The binder, a nanobody, covered a largely helical surface of an Hpt domain-containing protein from Oscillibacter sp., where hydrophobic side chains lay among charged ones. All structures and binding outcomes here were in silico predictions, not measurements.

Target: MTLDQFYRAVGGTAAEAAPRLGGADHALRFLRLFPLDDSFPQLSEALGRGDVQTAFRAAHTLKGVAANLGLERLRALASDMTECLRRGDLSGAQARLAETETAYRRVLAALEELK

Starting nanobody: EVQLVESGGGLVQPGGSLRLSCAASGRTSSIKAMGWFRQAPGKGRELVASILVIDDYTYYPDSVEGRFTISRDNAKRMVYLQMNSLRAEDTAVYYCAASKTFLLPAGDNYWGQGTQVTVSS

Co-folded model of the target and the binder:
């Protein structure tokens, strides 16, 4: 799977990530570190226990990481959750978790195929 | 809680060199990335160097690549920025930063108080 095929699979673009990260080689390096980012697991756990403040910080971090890596679909979903949590809307964020998890798992699966 | 203290700033002529130091203390076990940002008068903070805790992978924007080198001494909880071939446009307040995420630009960073670097003839 090429870098272009990767971004098409996950709903993102290399065009935004590669310039921000200093070229395709740096972008690939940081993409391979994404599975080590704890933001989504922390978001999911915090929502499970109703911890709005921890969930907000996790969603905001996930949004920022996704933005810098050009993961636009995941960024948009994380952004929607961030805004729910900013206003204290726990139920709104919980309602979006399944779709965000699907997008997150798609990134992880695509990264396993990225060469 | 993480505390960061910078040192090593000063006045230097164009083409000269400086080495900045950052001492980290407190609860540093959750930190995944450290680095240096700078802020020129009237501008926002911009990343100039990043180093990952896990494997010391380094990243530099084009404006400083080849001239600046970040390194760290984990045992002493120190991060360094070697700045060579300095130019007037490198004049700024330099801040040490630390983050719980691997991407400093994305992180909600801990910050030092900054150290002034002035490049002038």
């Amino acid at each position: 799977m090429t870098l272009d095929q990767f971004y098409r699979a996950v709903g993102g673009t290399a065009a935004e990530a590669a310039p921000r990260l200093g070229g395709a080689d740096h972008a690939l390096r940081f993409l391979r570190l994404f599975p080590l980012d704890d933001s989504f697991p922390q978001l999911s756990e915090a929502l499970g226990r109703g911890d709005v403040q921890t969930a907000f910080r996790a969603a905001h971090t996930l949004k920022g990481v996704a933005a810098n890596l050009g993961l636009e679909r995941l960024r948009a979903l994380a952004s929607d959750m961030t805004e729910c949590l900013r206003r204290g809307d726990l139920s709104g964020a919980q309602a979006r978790l399944a779709e965000t998890e699907t997008a997150y798992r798609r990134v992880l699966a695509a990264l396993e195929e990225l060469k | 809680e993480v505390q960061l203290v910078e040192s090593g700033g000063g006045l230097v002529q164009p083409g000269g060199s400086l080495r900045l130091s950052c001492a980290a203390s407190g609860r540093t076990s959750s930190i995944k990335a450290m680095g240096w940002f700078r802020q020129a008068p009237g501008k926002g903070r911009e990343l100039v160097a990043s180093i990952l805790v896990i494997d010391d992978y380094t990243y530099y924007p084009d404006s400083v690549e080849g001239r600046f080198t970040i390194s760290r001494d984990n045992a002493k909880r120190m991060v360094y920025l070697q700045m060579n071939s300095l130019r007037a446009e490198d004049t700024a307040v330099y801040y040490c930063a630390a983050s719980k995420t691997f991407l400093l630009p994305a992180g909600d960073n801990y910050w030092g108080q900054g150290t002034q670097v002035t490049v002038s003839s």

Numbering is sequential along each chain, with no antibody scheme. Initially, the binder's CDR3 loop laid Phe102 and Leu103 against hydrophobic target residues including Phe30, Leu33 and Val65. In CDR2, Tyr57 hydrogen-bonded to target His26 and Asp55 formed a salt bridge with target Arg29. Each step mutated the baseline, the best design so far.

## Step 1: Positions 102 and 103

F102Y with L103P improved predicted binding and became the baseline. Tyr102 kept Phe102's contacts with target Leu33 and Val65, reached Leu69, and hydrogen-bonded to the backbone of Phe30 and Phe34. Pro103 traded target Val65 and Leu69 for Leu21, retaining Phe30. Both new residues made backbone hydrogen bonds to target Asn68. The added hydroxyl and proline's rigidity may both have helped seat CDR3.

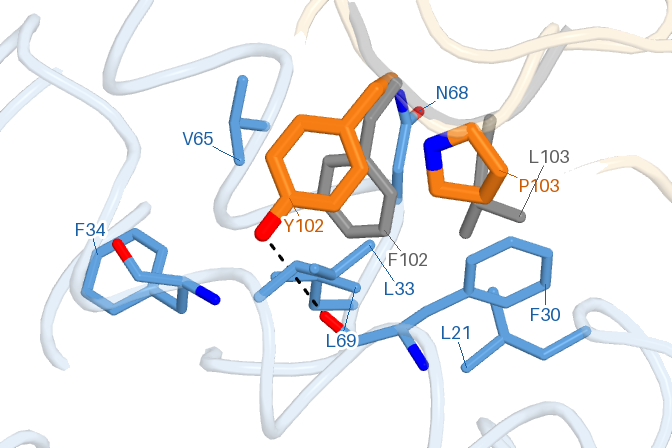
F102Y and L103P near target Phe30 and Asn68, with the old binder laid onto the new pose (old side chains gray, new orange, target blue). These views use one predicted model apiece and draw its polar contacts as dashes; only those that persist from model to model count as bonds in the text.

## Step 2: Positions 100 and 102

K100L with Y102V ranked far lower, and the binder could not be placed reliably. Lys100 had only grazed target Thr61, so the likelier cause was valine's lack of Tyr102's ring and hydroxyl.

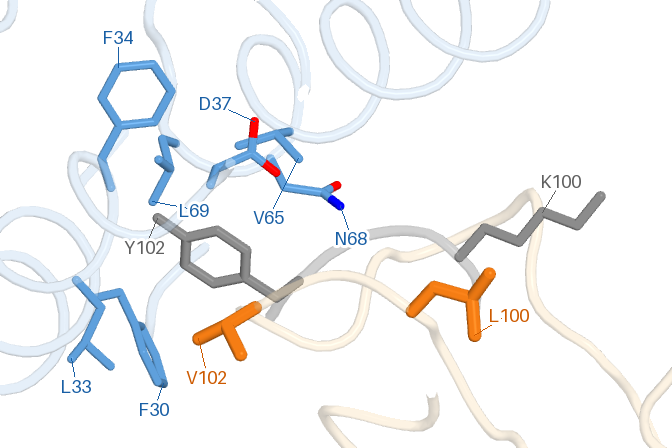
Y102V and K100L, with target Phe30, Phe34 and Val65.

## Step 3: Positions 103 and 108

Computed binding went down with P103L and D108E. The restored leucine regained target Val65 and Leu69 but lost Leu21 and the backbone hydrogen bond to Asn68, and the pose shifted. Position 108 went from no steady contact to brushing target Arg57, suggesting that losing proline mattered more.

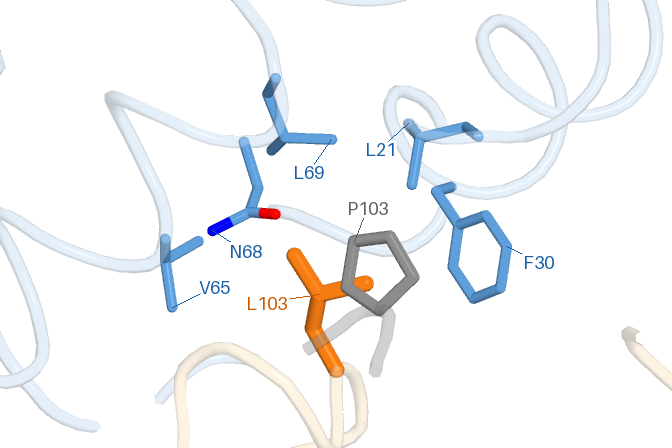
P103L beside target Leu21, Phe30 and Asn68.

## Step 4: Positions 52 and 57

L52Y with Y57F was far inferior by the score, leaving no dependable pose. Binder Leu52 had rested against target Phe30, where tyrosine may have been too bulky. Phenylalanine also lacked the hydroxyl available to Tyr57 for bonding to target His26.

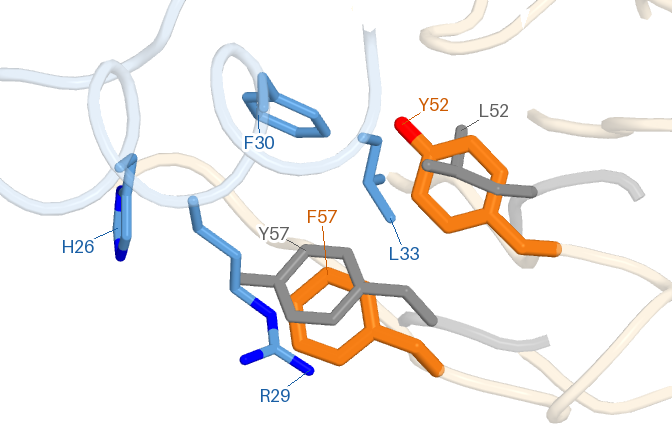
Y57F and L52Y, with target His26, Arg29 and Phe30.

## Step 5: Positions 57 and 102

Y57W and Y102G together were predicted to be strongly deleterious, and placement was uncertain. Glycine removed the ring lying among target Phe30, Leu33 and Val65 and probably loosened CDR3, obscuring any effect of the larger ring at binder position 57.

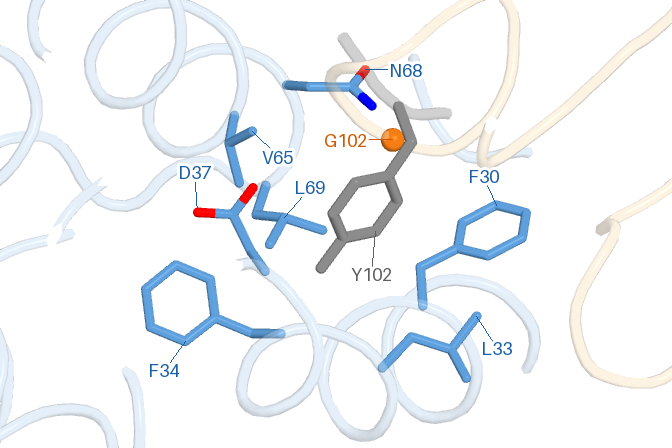
Y102G among target Phe30, Leu33 and Val65.

## Step 6: Positions 32, 55 and 102

With K32L, D55T and Y102L, predicted binding fell sharply, and no credible pose emerged. The variant gave up the charges pairing CDR1's Lys32 with target Asp37 and Asp38, and Asp55 with target Arg29. Leucine kept position 102 hydrophobic but lacked tyrosine's flat face and hydroxyl.

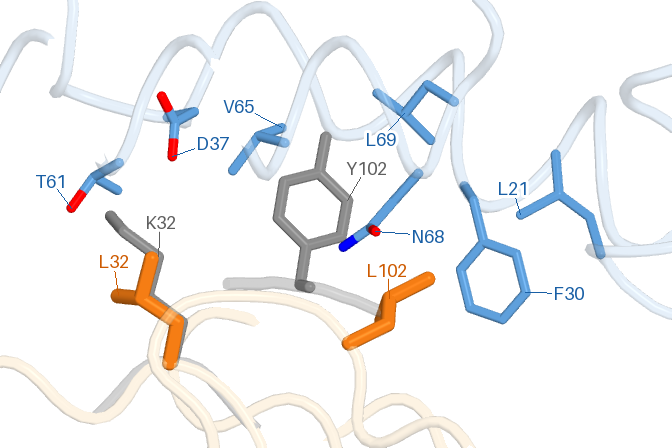
Y102L and K32L laid onto the earlier design's pose, with target Phe30, Asp37 and Val65.

## Step 7: Positions 57, 59 and 102

The combination Y57L, Y59F and Y102T ranked much lower, with an unresolved interface. Binder Tyr57 and Tyr59 had both met target His26, while threonine was probably too short to span Tyr102's hydrophobic site.

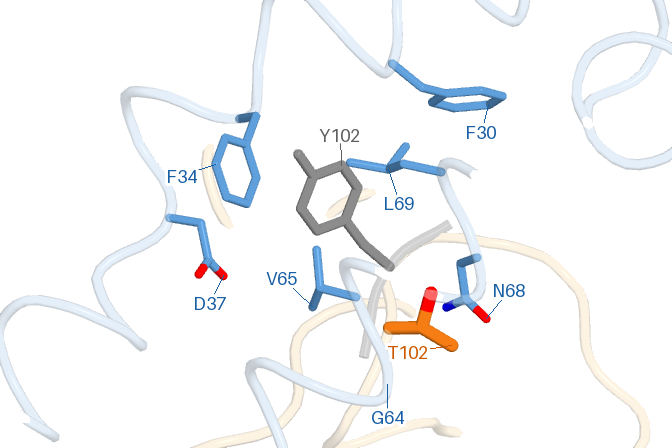
Y102T laid onto the earlier design's pose, with target Phe30, Phe34 and Val65.

## Step 8: Positions 32 and 59

K32W with Y59L greatly reduced predicted binding, and the pose was unreliable although CDR3 was unchanged. Replacing a charge beside two target aspartates with a bulky ring could have been costly, as could removing Tyr59's ring from target His26.

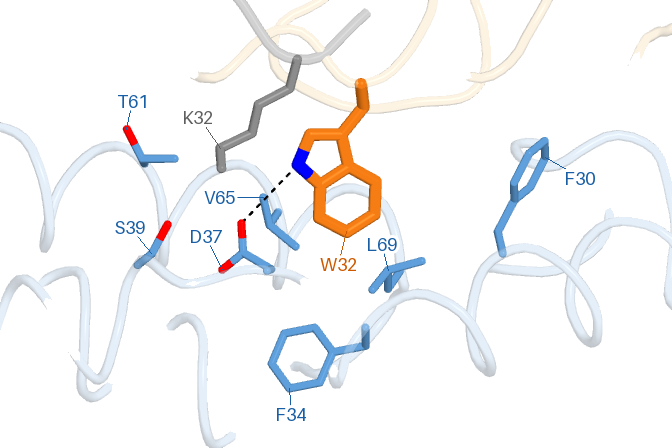
K32W, with target Phe34, Asp37 and Ser39.

## Step 9: Positions 52 and 55

Computed binding dropped steeply with L52P and D55T, leaving no trustworthy placement. Proline, which lacks a backbone NH, may have distorted CDR2 where Leu52 had met target Phe30. Threonine could not reproduce the salt bridge to target Arg29.

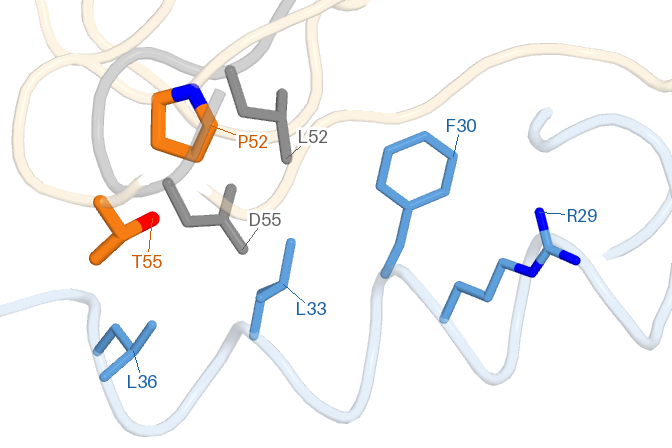
D55T and L52P, with target Arg29 and Phe30.

## Step 10: Positions 59, 101 and 103

Y59N, T101V and P103V made the design far inferior by the score, and its pose doubtful. Binder Thr101 and Pro103 had both hydrogen-bonded to target Asn68; the valines removed a hydroxyl and a backbone constraint, possibly unsettling CDR3. Asparagine also offered target His26 less surface than Tyr59.

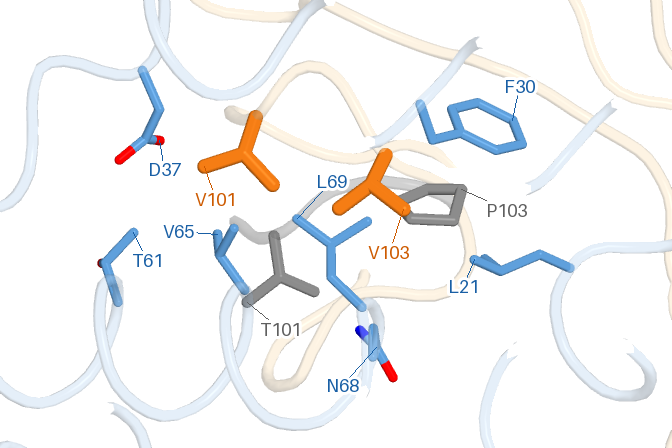
P103V and T101V, with target Leu21, Phe30 and Asn68.

## Step 11: Positions 55 and 57

D55K with Y57F was predicted to be highly deleterious, yielding no convincing complex. Lysine put a positive charge where Asp55 had paired with target Arg29, so repulsion was plausible, alongside the loss of Tyr57's hydrogen bond.

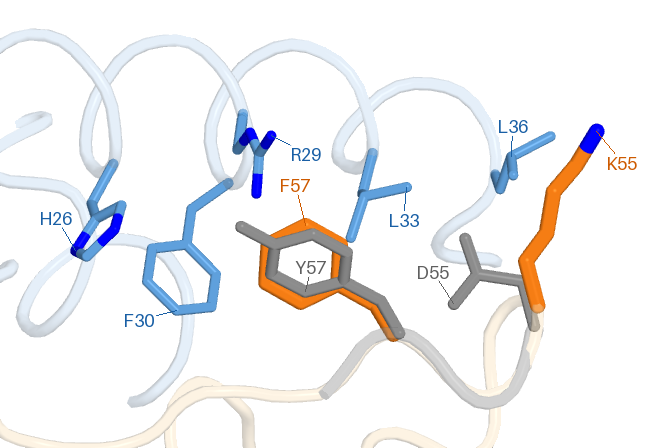
Y57F and D55K, with target His26 and Arg29.

## Step 12: Positions 52, 57 and 102

L52I, Y57F and Y102W ranked higher and became the baseline. Ile52 stayed against target Phe30, while Phe57 exchanged the His26 hydrogen bond for contact with Leu33. Trp102 lost tyrosine's bonds to the Phe30 and Phe34 backbone but touched target Phe30, Leu33, Phe34, Val65 and Leu69, hydrogen-bonded to Asp37 and kept its backbone bond to Asn68. The broad indole, with its NH donor, seemed suited to a hydrophobic site edged by an acid.

The salt bridges from binder Lys32 to target Asp37 and binder Asp55 to target Arg29 disappeared, as did Pro103's backbone bond. Neither those links nor Tyr57's hydroxyl was indispensable here, which cast suspicion on L52Y and D55K in steps 4 and 11.

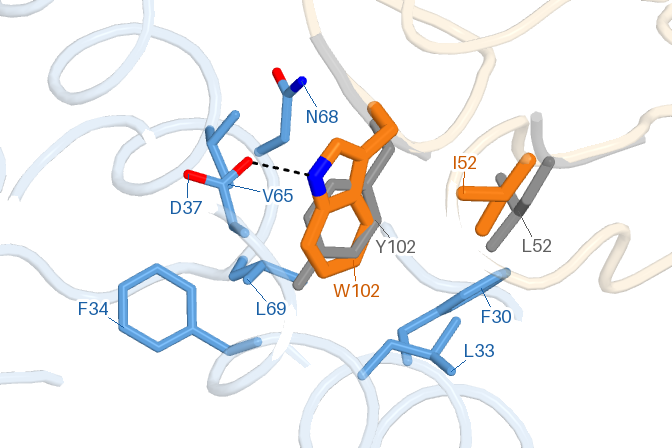
Y102W and L52I, with target Phe30, Phe34 and Asp37.

## Step 13: Positions 52 and 105

I52H with P105V was superior by the score and was carried forward. Histidine kept isoleucine's contact with target Phe30, while Val105 reached target Arg20, where proline had made no steady contact. Binder Ile54 gained target Leu33, and Pro103 recovered its bond to Asn68. Both loops may have settled more closely, though neither mutation was tested alone.

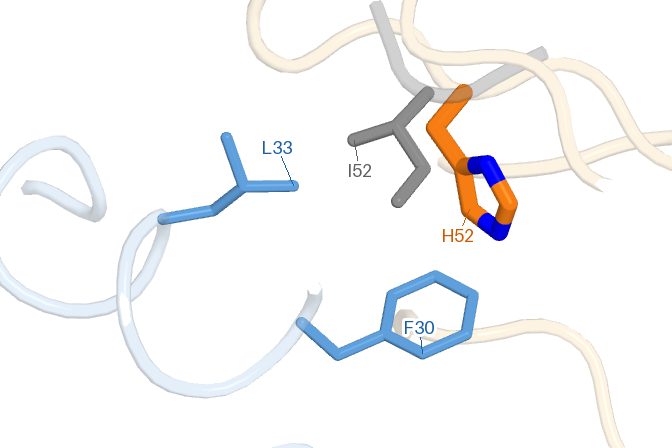
I52H beside target Phe30 and Leu33.

## Step 14: Positions 55, 57 and 100

D55Y, F57Y and K100E sent computed binding far down. Tyr55 added a hydrogen bond to the backbone of target Leu36, but Tyr57 lost target Arg29 and Phe30, keeping only Leu33. Binder His52 and Ile54 also lost hydrophobic contacts, while position 100 still only skimmed target Thr61. The new bond apparently could not offset a poorer CDR2 fit.

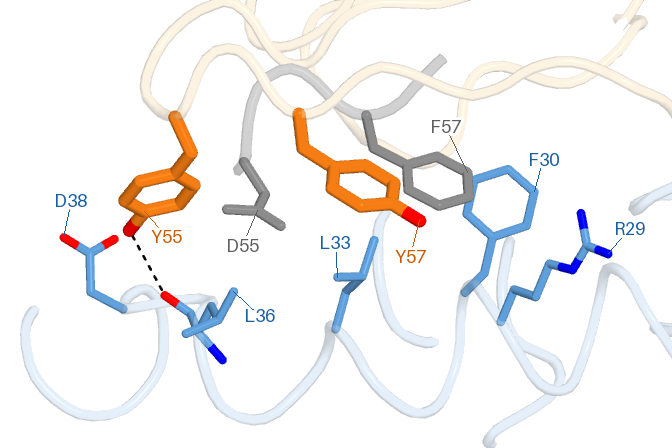
F57Y and D55Y, with target Arg29, Phe30 and Leu36.

## Step 15: Positions 52, 57 and 101

Predicted binding was reduced by H52A, F57V and T101S. Both smaller CDR2 residues lost target Phe30, and Val57 also lost Arg29. Ser101 kept target Gly64 and added Val65 and a hydrogen bond to Asn68, seemingly too little to compensate.

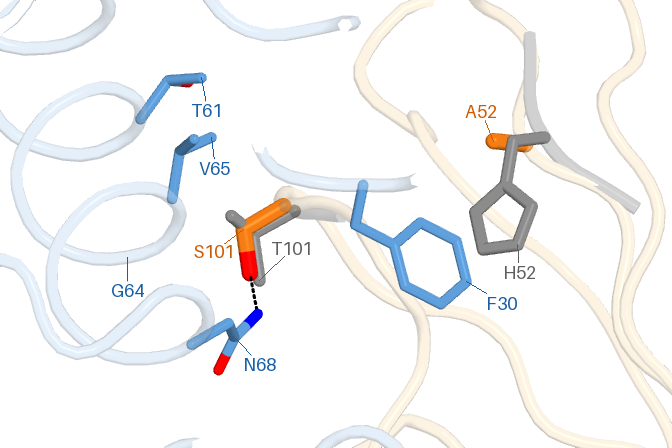
T101S and H52A, with target Phe30, Gly64 and Asn68.

## Step 16: Positions 103 and 105

P103H with V105Y ranked far lower, without a reliable pose. Pro103 had nestled against target Leu21, Phe30 and Leu69, a setting that probably suited polar histidine poorly. Tyrosine added bulk where Val105 had met target Arg20.

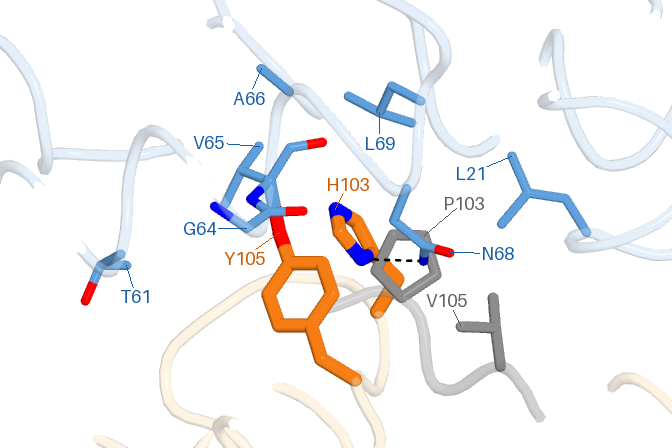
P103H and V105Y, with target Leu21, Val65 and Asn68.

## Step 17: Positions 54, 103 and 105

I54Q, P103I and V105P were predicted to be severely deleterious, and placement was again uncertain. Glutamine brought polarity where Ile54 had touched target Leu33 and Leu36, and position 105 reverted to the proline that had missed Arg20. Isoleucine kept position 103 hydrophobic, hinting that proline's shape mattered too.

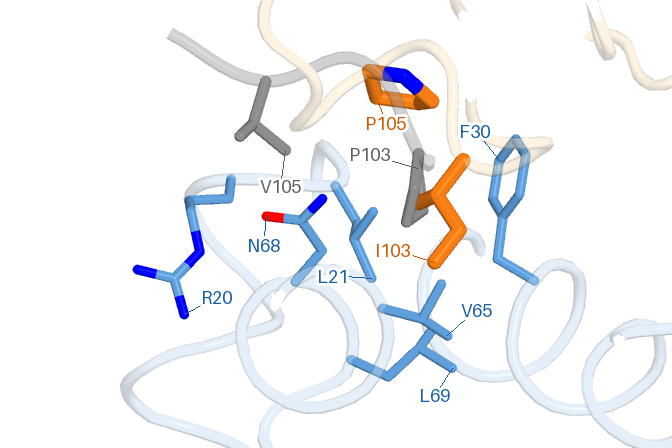
P103I and V105P, with target Arg20, Leu21 and Phe30.

## What the target wants

The best design came from step 13, combining the mutations of steps 1, 12 and 13. It ranked far above the start, with a confidently predicted interface.

Final nanobody: EVQLVESGGGLVQPGGSLRLSCAASGRTSSIKAMGWFRQAPGKGRELVASIHVIDDFTYYPDSVEGRFTISRDNAKRMVYLQMNSLRAEDTAVYYCAASKTWPLVAGDNYWGQGTQVTVSS

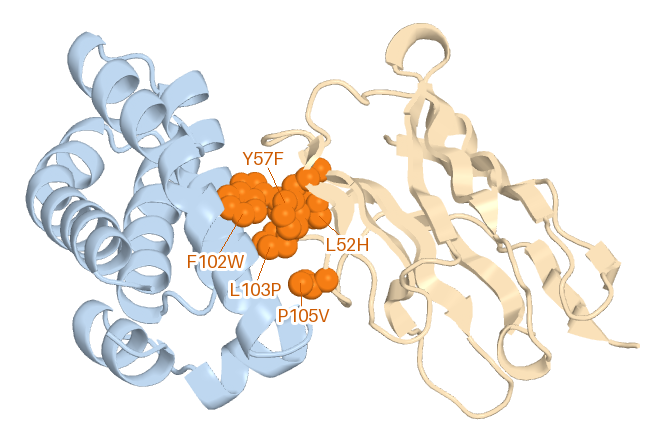
The final complex, with the target pale blue, the binder pale orange and side chains differing from the start as orange spheres.

The predictions favored a large aromatic with a hydrogen-bond donor at binder position 102, with tryptophan spanning target Phe30, Leu33, Phe34, Val65 and Leu69 and bonding to Asp37. Beside it they favored Pro103, with both backbones bonded to target Asn68, and Val105 against target Arg20. In CDR2, they favored covering target Phe30 with a medium-sized residue at 52 and rings at 57 and 59, while hydrophobic Ile54 met target Leu33 and Leu36.

They disfavored variants with a non-aromatic residue at 102, a replacement for Pro103, tyrosine or proline at 52, or lysine at 55, and those trading CDR2's hydrophobic contacts for a hydrogen bond. Because mutations always came in combination, these preferences remained inferences.